Target, a gliding motility-associated C-terminal domain-containing protein from Flavobacteriaceae: MMDYPKYFTPNNDGYNDTWNIWSLKNQPESKIYIFDRFGKLIKQLSPAGEGWDGTFNGKPLPSTDYWFKAEYLDPKTGLNKEVNGHFSLKR

Starting nanobody (VHH): EVQLVESGGGLVQPGGSLTLSCAASGFTLSDYPMAWYRQAPGKKRELVAYIFPDGSTLYMKSVKGRFTISRDNAKNSVYLQMNSLRAEDTAVYYCAAITVEGERYYWGQGTLVTVSS

Predicted starting complex, target first:
Amino acid sequence: MMDYPKYFTPNNDGYNDTWNIWSLKNQPESKIYIFDRFGKLIKQLSPAGEGWDGTFNGKPLPSTDYWFKAEYLDPKTGLNKEVNGHFSLKR
Amino acid sequence: EVQLVESGGGLVQPGGSLTLSCAASGFTLSDYPMAWYRQAPGKKRELVAYIFPDGSTLYMKSVKGRFTISRDNAKNSVYLQMNSLRAEDTAVYYCAAITVEGERYYWGQGTLVTVSS
Repeated sequence: MMDYPKYFTPNNDGYNDTWNIWSLKNQPESKIYIFDRFGKLIKQLSPAGEGWDGTFNGKPLPSTDYWFKAEYLDPKTGLNKEVNGHFSLKR
Repeated sequence: EVQLVESGGGLVQPGGSLTLSCAASGFTLSDYPMAWYRQAPGKKRELVAYIFPDGSTLYMKSVKGRFTISRDNAKNSVYLQMNSLRAEDTAVYYCAAITVEGERYYWGQGTLVTVSS
């Protein structure tokens, strides 16, 4: 069971301004892909990085739901695993 | 120099099949998310399918079950098997590689698929 934020508020107030799967930060080689509702890949993240600020090519994206795919190593089996989920950008 | 070259397009009857190929040079394509996109006349370019470095795939709802994306690492190539083709699948199909944090796309020149009687 992987924990991830269900929303973030990129309004530049210093709180919840970025989104990441912080529970994976001990696996910096893990890859997290963020997609819009039309399937466009917007951002690739490392869990050890700063996260996604809600922009694409410097432009803010709309307040709506986004989709992610995370690839990580399952420490119990030593095999790569994938998890998918949704979260909300709220301005 | 990064290059993507698509091939395999053509004219096919409804219900028919085609296999598209995309040969990559200048990079190891298995290290990056790879995609097929398509653009019908007068429409925006739209996603068809992804294949990710771990081998997992994603499909647009309208093609799921009919199209299969695959990869051959030895040939540094990605493929799109298209079955049960319909008139609405008529488009120029583009291969794309997505690099560096997902914000840079490299595109091929496209291959035309026409589905018509």

The site comprises target strand residues, including Tyr33, Phe35, Lys43, Trp67, Lys69 and Glu71, and the loop segments Phe38–Leu41 and Phe56–Gly58. The binder's CDR2 lies against the aromatic patch and nearby charges, while CDR3 meets target Leu41 and Lys43. Numbering is sequential along each chain and follows no antibody scheme. All structures and binding effects here are computed, not measured. Each trial is ranked against the template, the best design up to that point.

Trial 1 makes G102E in CDR3, where Gly102 has no consistent contact with the target. Predicted binding is much stronger, and the variant becomes the template. Glu102 only grazes target Asn57, but the backbone of binder Glu103 gains a hydrogen bond to that residue, while binder Pro33 loses contact with target Tyr33. Replacing a flexible glycine may steady the loop and position its neighbour.

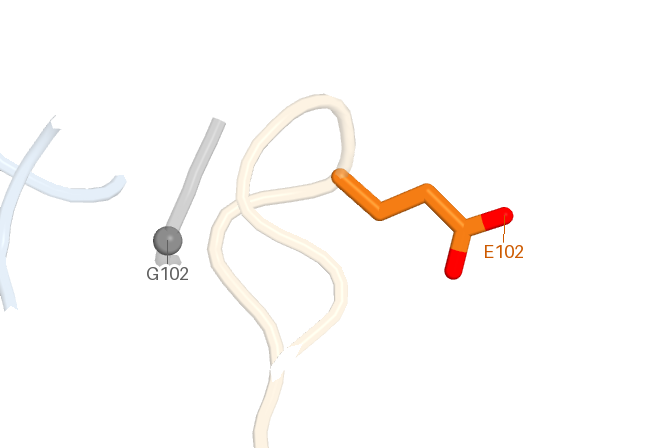
G102E, with the old binder overlaid on the new pose, the old side chain gray and the new one orange; target residues, blue in close-ups, are too distant to appear. The close-ups each come from a single predicted structure, whose polar contacts are dashed; the text counts only contacts that most of the models share.

Trial 2, E103Y, replaces a CDR3 glutamate that forms a salt bridge with target Lys43, rests against target Phe56 and Asn57, and hydrogen-bonds with the latter. The variant underperforms greatly in silico and is set aside. No reliable binding arrangement emerges. Tyrosine cannot supply the negative charge, and its ring may fit poorly beside the target loop.

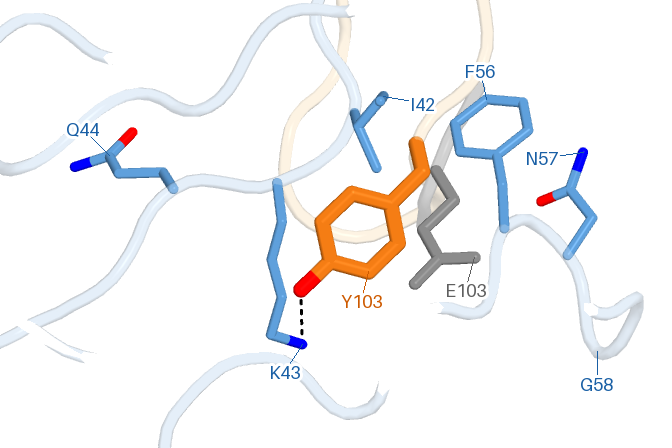
E103Y with target Lys43, Phe56, Asn57 and their neighbours.

Trial 3 tests Y105I in CDR3. Tyr105 lies against target Lys40 and hydrogen-bonds to the backbone of target Leu41. Predicted binding is far weaker, so tyrosine stays. The variant cannot be placed with confidence, plausibly because isoleucine lacks both the reach and the hydroxyl needed for that bond.

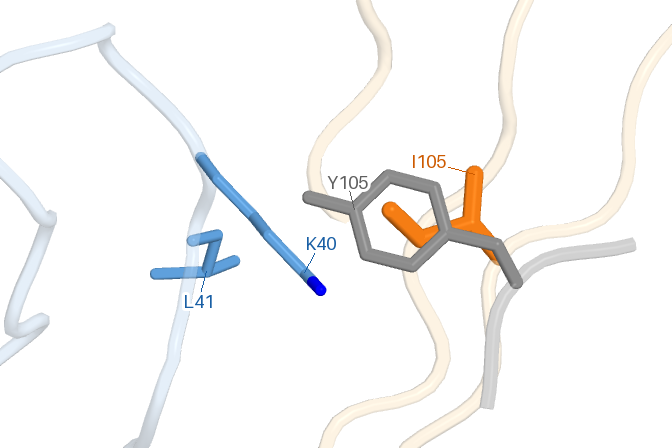
Y105I beside target Lys40 and Leu41.

In trial 4, Y50I changes a CDR2 tyrosine that contacts target Phe35 and Leu41 and hydrogen-bonds to the target backbone at Gly39 and Leu41. The substitution underperforms by a wide margin in silico and is dropped. Its position on the target is uncertain. Hydrophobicity alone seems a poor replacement for a ring that covers nonpolar side chains while presenting a hydroxyl to the backbone.

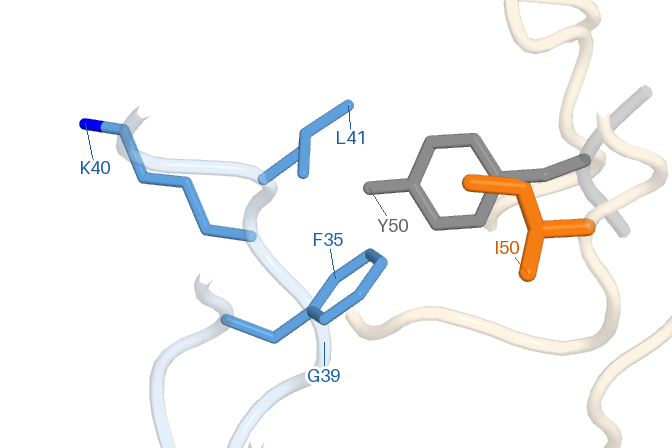
Y50I with target Phe35, Gly39, Lys40 and Leu41.

Trial 5 introduces S56T in CDR2, where serine hydrogen-bonds to target Lys69. Predicted binding is weaker, and the template keeps Ser56. Thr56 makes the same bond, so the contacts do not explain the loss; the added methyl group may be awkward here.

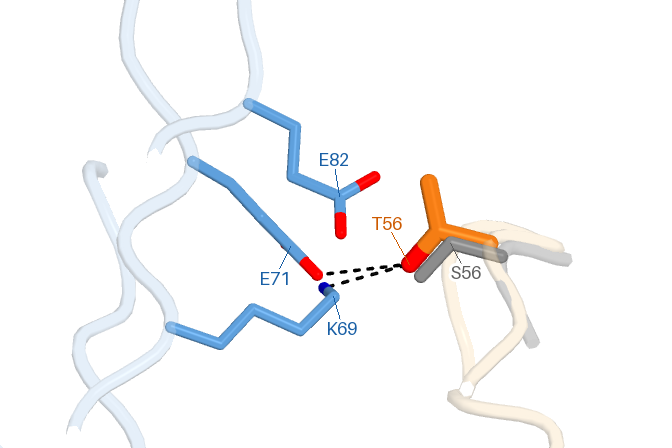
S56T near target Lys69, Glu71 and Glu82.

Trial 6, T99N, alters a CDR3 residue with no persistent target contact. The variant outperforms the template in silico, and Asn99 is carried forward with Glu102. Asparagine makes no persistent contact either. An effect on loop conformation is possible, but the contacts offer no explanation.

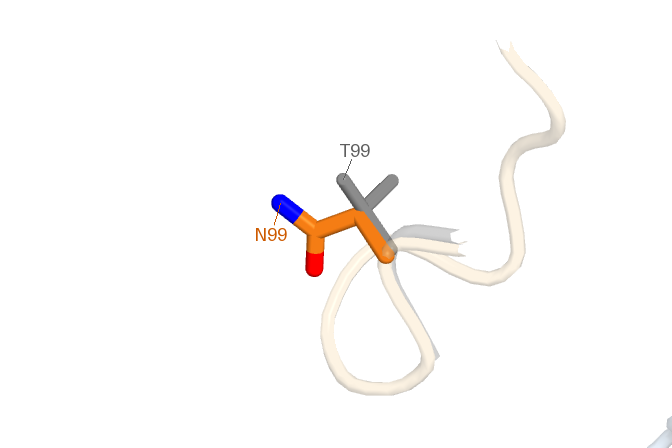
T99N, with no target residue near enough to draw.

Trial 7 applies F52I to CDR2, where the phenyl ring sits against target Tyr33, Phe35 and Lys69. Binding is predicted to be much weaker, and Phe52 is retained. No dependable complex is obtained. A branched aliphatic side chain probably cannot reproduce the flat surface that phenylalanine offers to the target's rings and lysine chain.

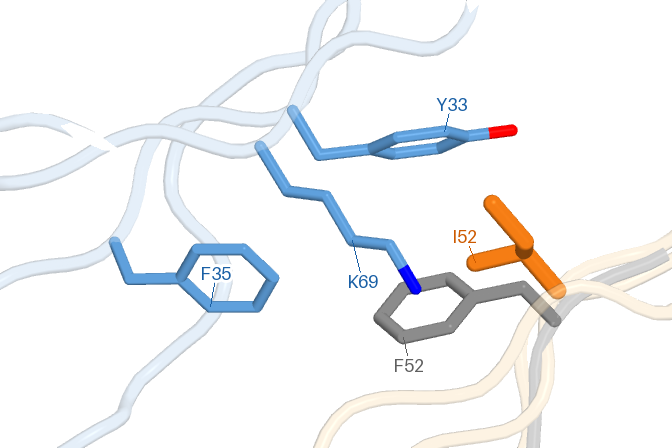
F52I with target Tyr33, Phe35 and Lys69.

In trial 8, I98R replaces a CDR3 isoleucine that touches target Leu41. In silico the variant underperforms heavily, leaving the template unchanged. Its binding geometry is unresolved. The likely difficulty is fitting a long, charged side chain where a compact hydrophobic one meets leucine.

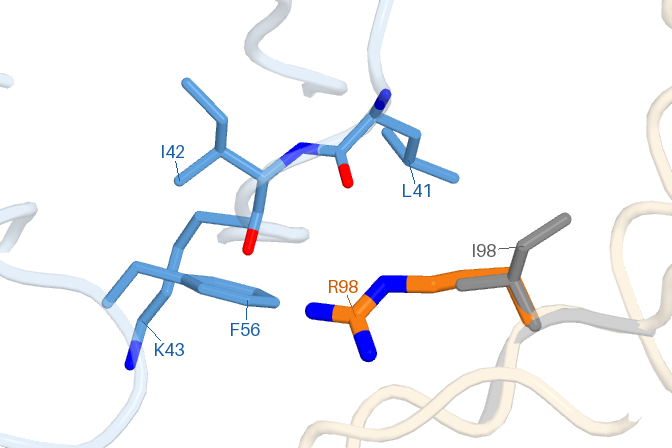
I98R overlaid on the earlier design's pose, with target Leu41, Ile42, Lys43 and Phe56.

Trial 9 makes D54S in CDR2. In the template, Asp54 lies near target Glu71, which is also negatively charged. Predicted binding is stronger, and Ser54 joins Asn99 and Glu102 in the template. The serine hydrogen-bonds to target Glu71, so the gain probably comes from exchanging charge repulsion for a favorable polar contact.

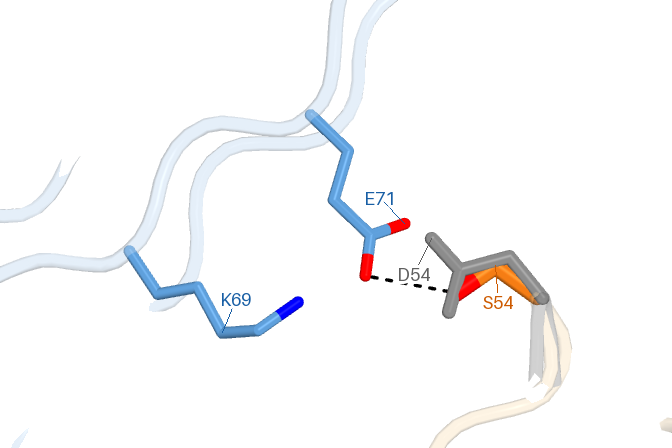
D54S beside target Lys69 and Glu71.

Trial 10, Y50R, returns to the tyrosine that covers target Phe35 and Leu41 and bonds to the backbone of target Gly39 and Leu41. The result is far weaker predicted binding, and the substitution is discarded. Arg50 keeps only the bond to Gly39. Binder Leu58 also loses its packing against target Phe35 and Lys69, as does binder Glu103 against target Asn57. Arginine can reach the backbone, but the ring appears necessary to seat the wider interface.

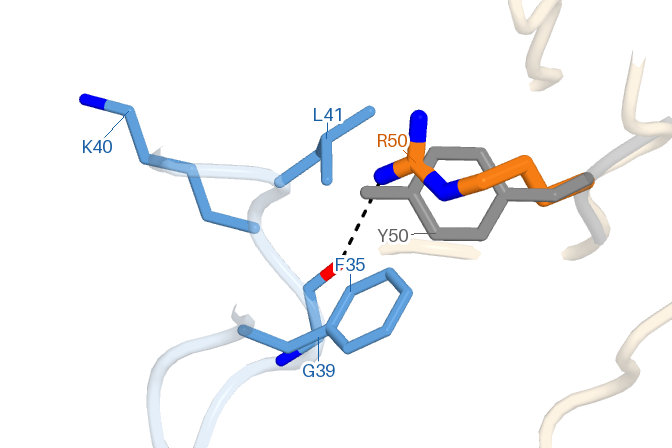
Y50R with target Phe35, Gly39, Lys40 and Leu41.

Trial 11 tests S56A, at a serine that now hydrogen-bonds to target Lys69 and Glu71. Alanine underperforms in silico and is not adopted. It merely brushes target Lys69, Glu71 and Glu82. Loss of the hydroxyl is the likely cause, although the threonine result suggests that side-chain shape matters too.

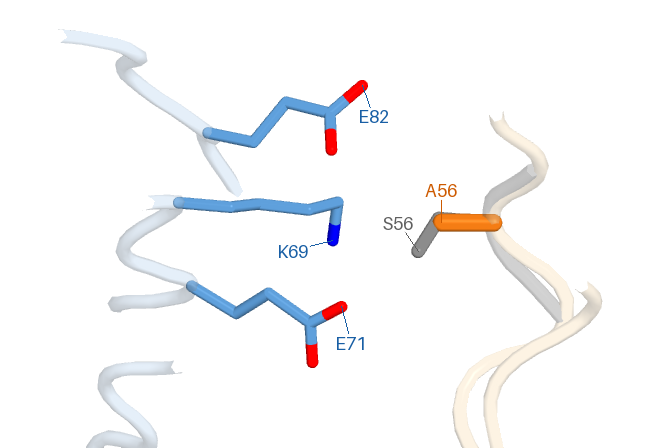
S56A near target Lys69, Glu71 and Glu82.

In trial 12, Y105N replaces the tyrosine that lies along target Lys40 and bonds to the backbone of target Leu41. Predicted binding is weaker, so the template stands. Asn105 has no lasting target contact, and the salt bridge between binder Glu103 and target Lys43 disappears. Together with Y105I, this suggests that a shorter side chain, polar or not, cannot span the gap.

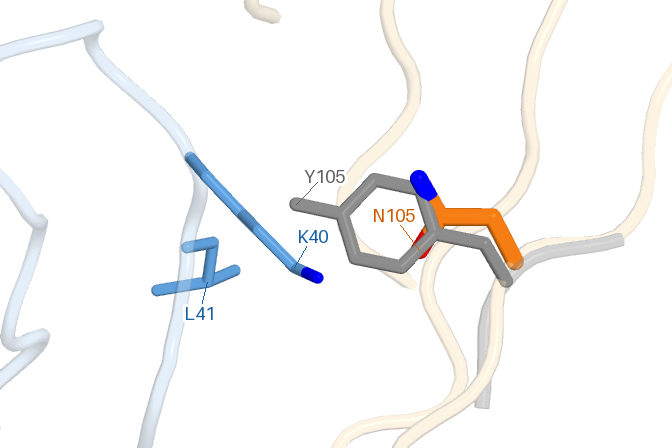
Y105N beside target Lys40 and Leu41.

Trial 13 introduces P33I in CDR1, where proline rests on target Leu41. The variant underperforms in silico, and proline is kept. Ile33 touches target Tyr33 as well as Leu41, but binder Val100 loses its own contact with that leucine. The larger side chain may disturb the neighbouring CDR3, or proline's rigidity may help shape CDR1.

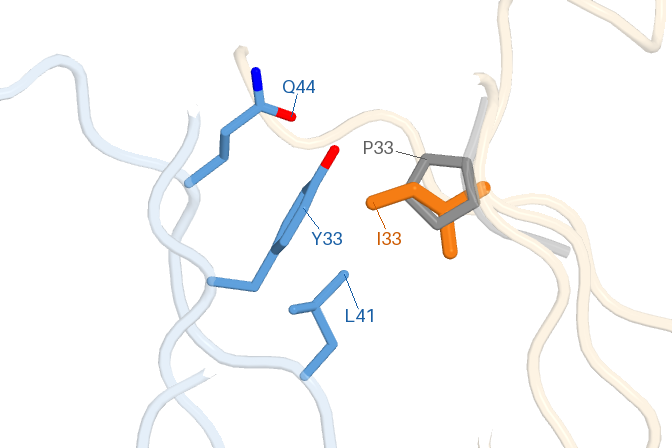
P33I with target Tyr33, Leu41 and Gln44.

Trial 14, T28P, changes a CDR1 threonine that does not consistently touch the target. Predicted binding is essentially unchanged, and the substitution is not carried forward. Pro28 likewise has no stable contact, which probably accounts for the tolerance.

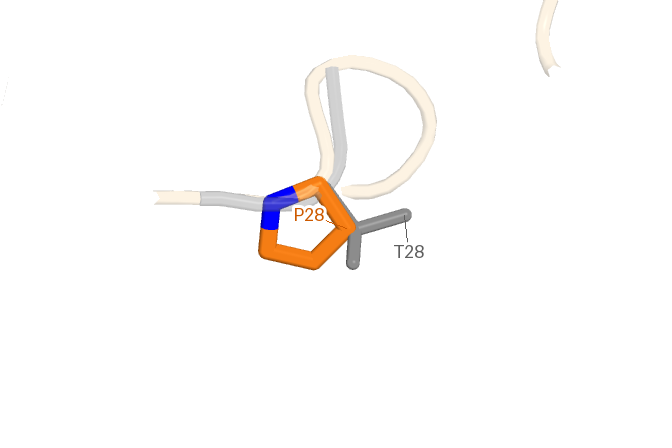
T28P, with no target residue within drawing range.

Trial 15 makes F52Y, adding a hydroxyl to the ring that meets target Tyr33, Phe35 and Lys69. The variant underperforms sharply in silico, and phenylalanine remains. With no trustworthy placement, new contacts cannot be assigned. Aromatic character alone seems insufficient: the hydroxyl may crowd the site or be buried without a partner.

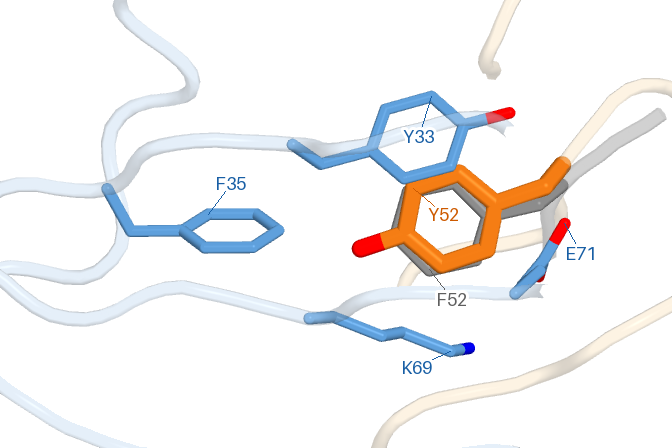
F52Y with target Tyr33, Phe35, Lys69 and Glu71.

Trial 16 tests F52V at the same position, where phenylalanine contacts target Tyr33, Phe35 and Lys69. Predicted binding is much weaker, and the template is retained. Again no convincing complex forms in the model. Valine is probably too small to cover the patch, and the results with isoleucine and tyrosine also point to a close fit around an unsubstituted ring.

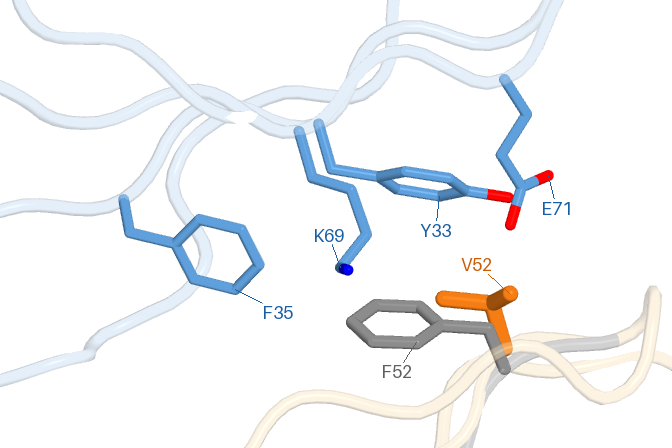
F52V with target Tyr33, Phe35, Lys69 and Glu71.

The highest-ranked design carries D54S/T99N/G102E: EVQLVESGGGLVQPGGSLTLSCAASGFTLSDYPMAWYRQAPGKKRELVAYIFPSGSTLYMKSVKGRFTISRDNAKNSVYLQMNSLRAEDTAVYYCAAINVEEERYYWGQGTLVTVSS

Its predicted binding is much stronger than that of the starting nanobody, and its interface is modelled with confidence.

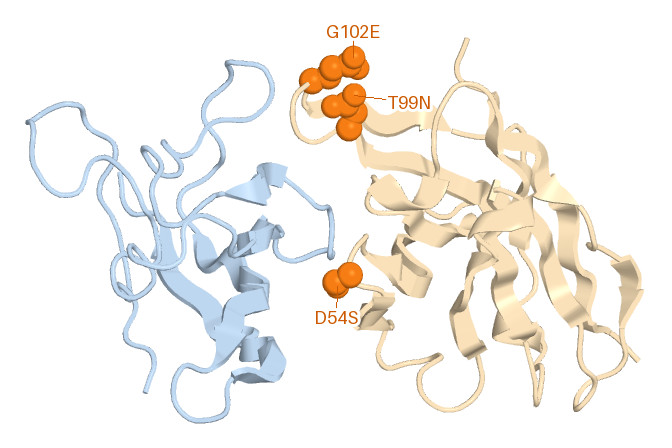
The whole final complex, with the target pale blue, the binder pale orange and the side chains of D54S/T99N/G102E as orange spheres.

For this target, the predictions favor a closely fitted hydrophobic centre with hydrogen bonds to the target's loop backbone. Binder position 50 calls for tyrosine, to cover target Phe35 and Leu41 and bond to the adjacent backbone. Position 52 calls for phenylalanine against target Tyr33, Phe35 and Lys69, and position 105 for tyrosine reaching the backbone of target Leu41. Binder Pro33, Ile98 and Val100 surround that leucine with compact nonpolar side chains, while binder Leu58, which is not varied, covers target Phe35 and Trp67.

Around this centre, the predictions favor glutamate at binder position 103, paired with target Lys43, and serines at 54 and 56, facing target Glu71 and Lys69. Binder Asn99 and Glu102 are also preferred, apparently through indirect effects on CDR3. The computed results argue against replacing the interface aromatics, even phenylalanine with tyrosine, and against arginine at 98, tyrosine at 103, extra bulk at 33 or 56, loss of the hydroxyl at 56, or a negative charge beside target Glu71.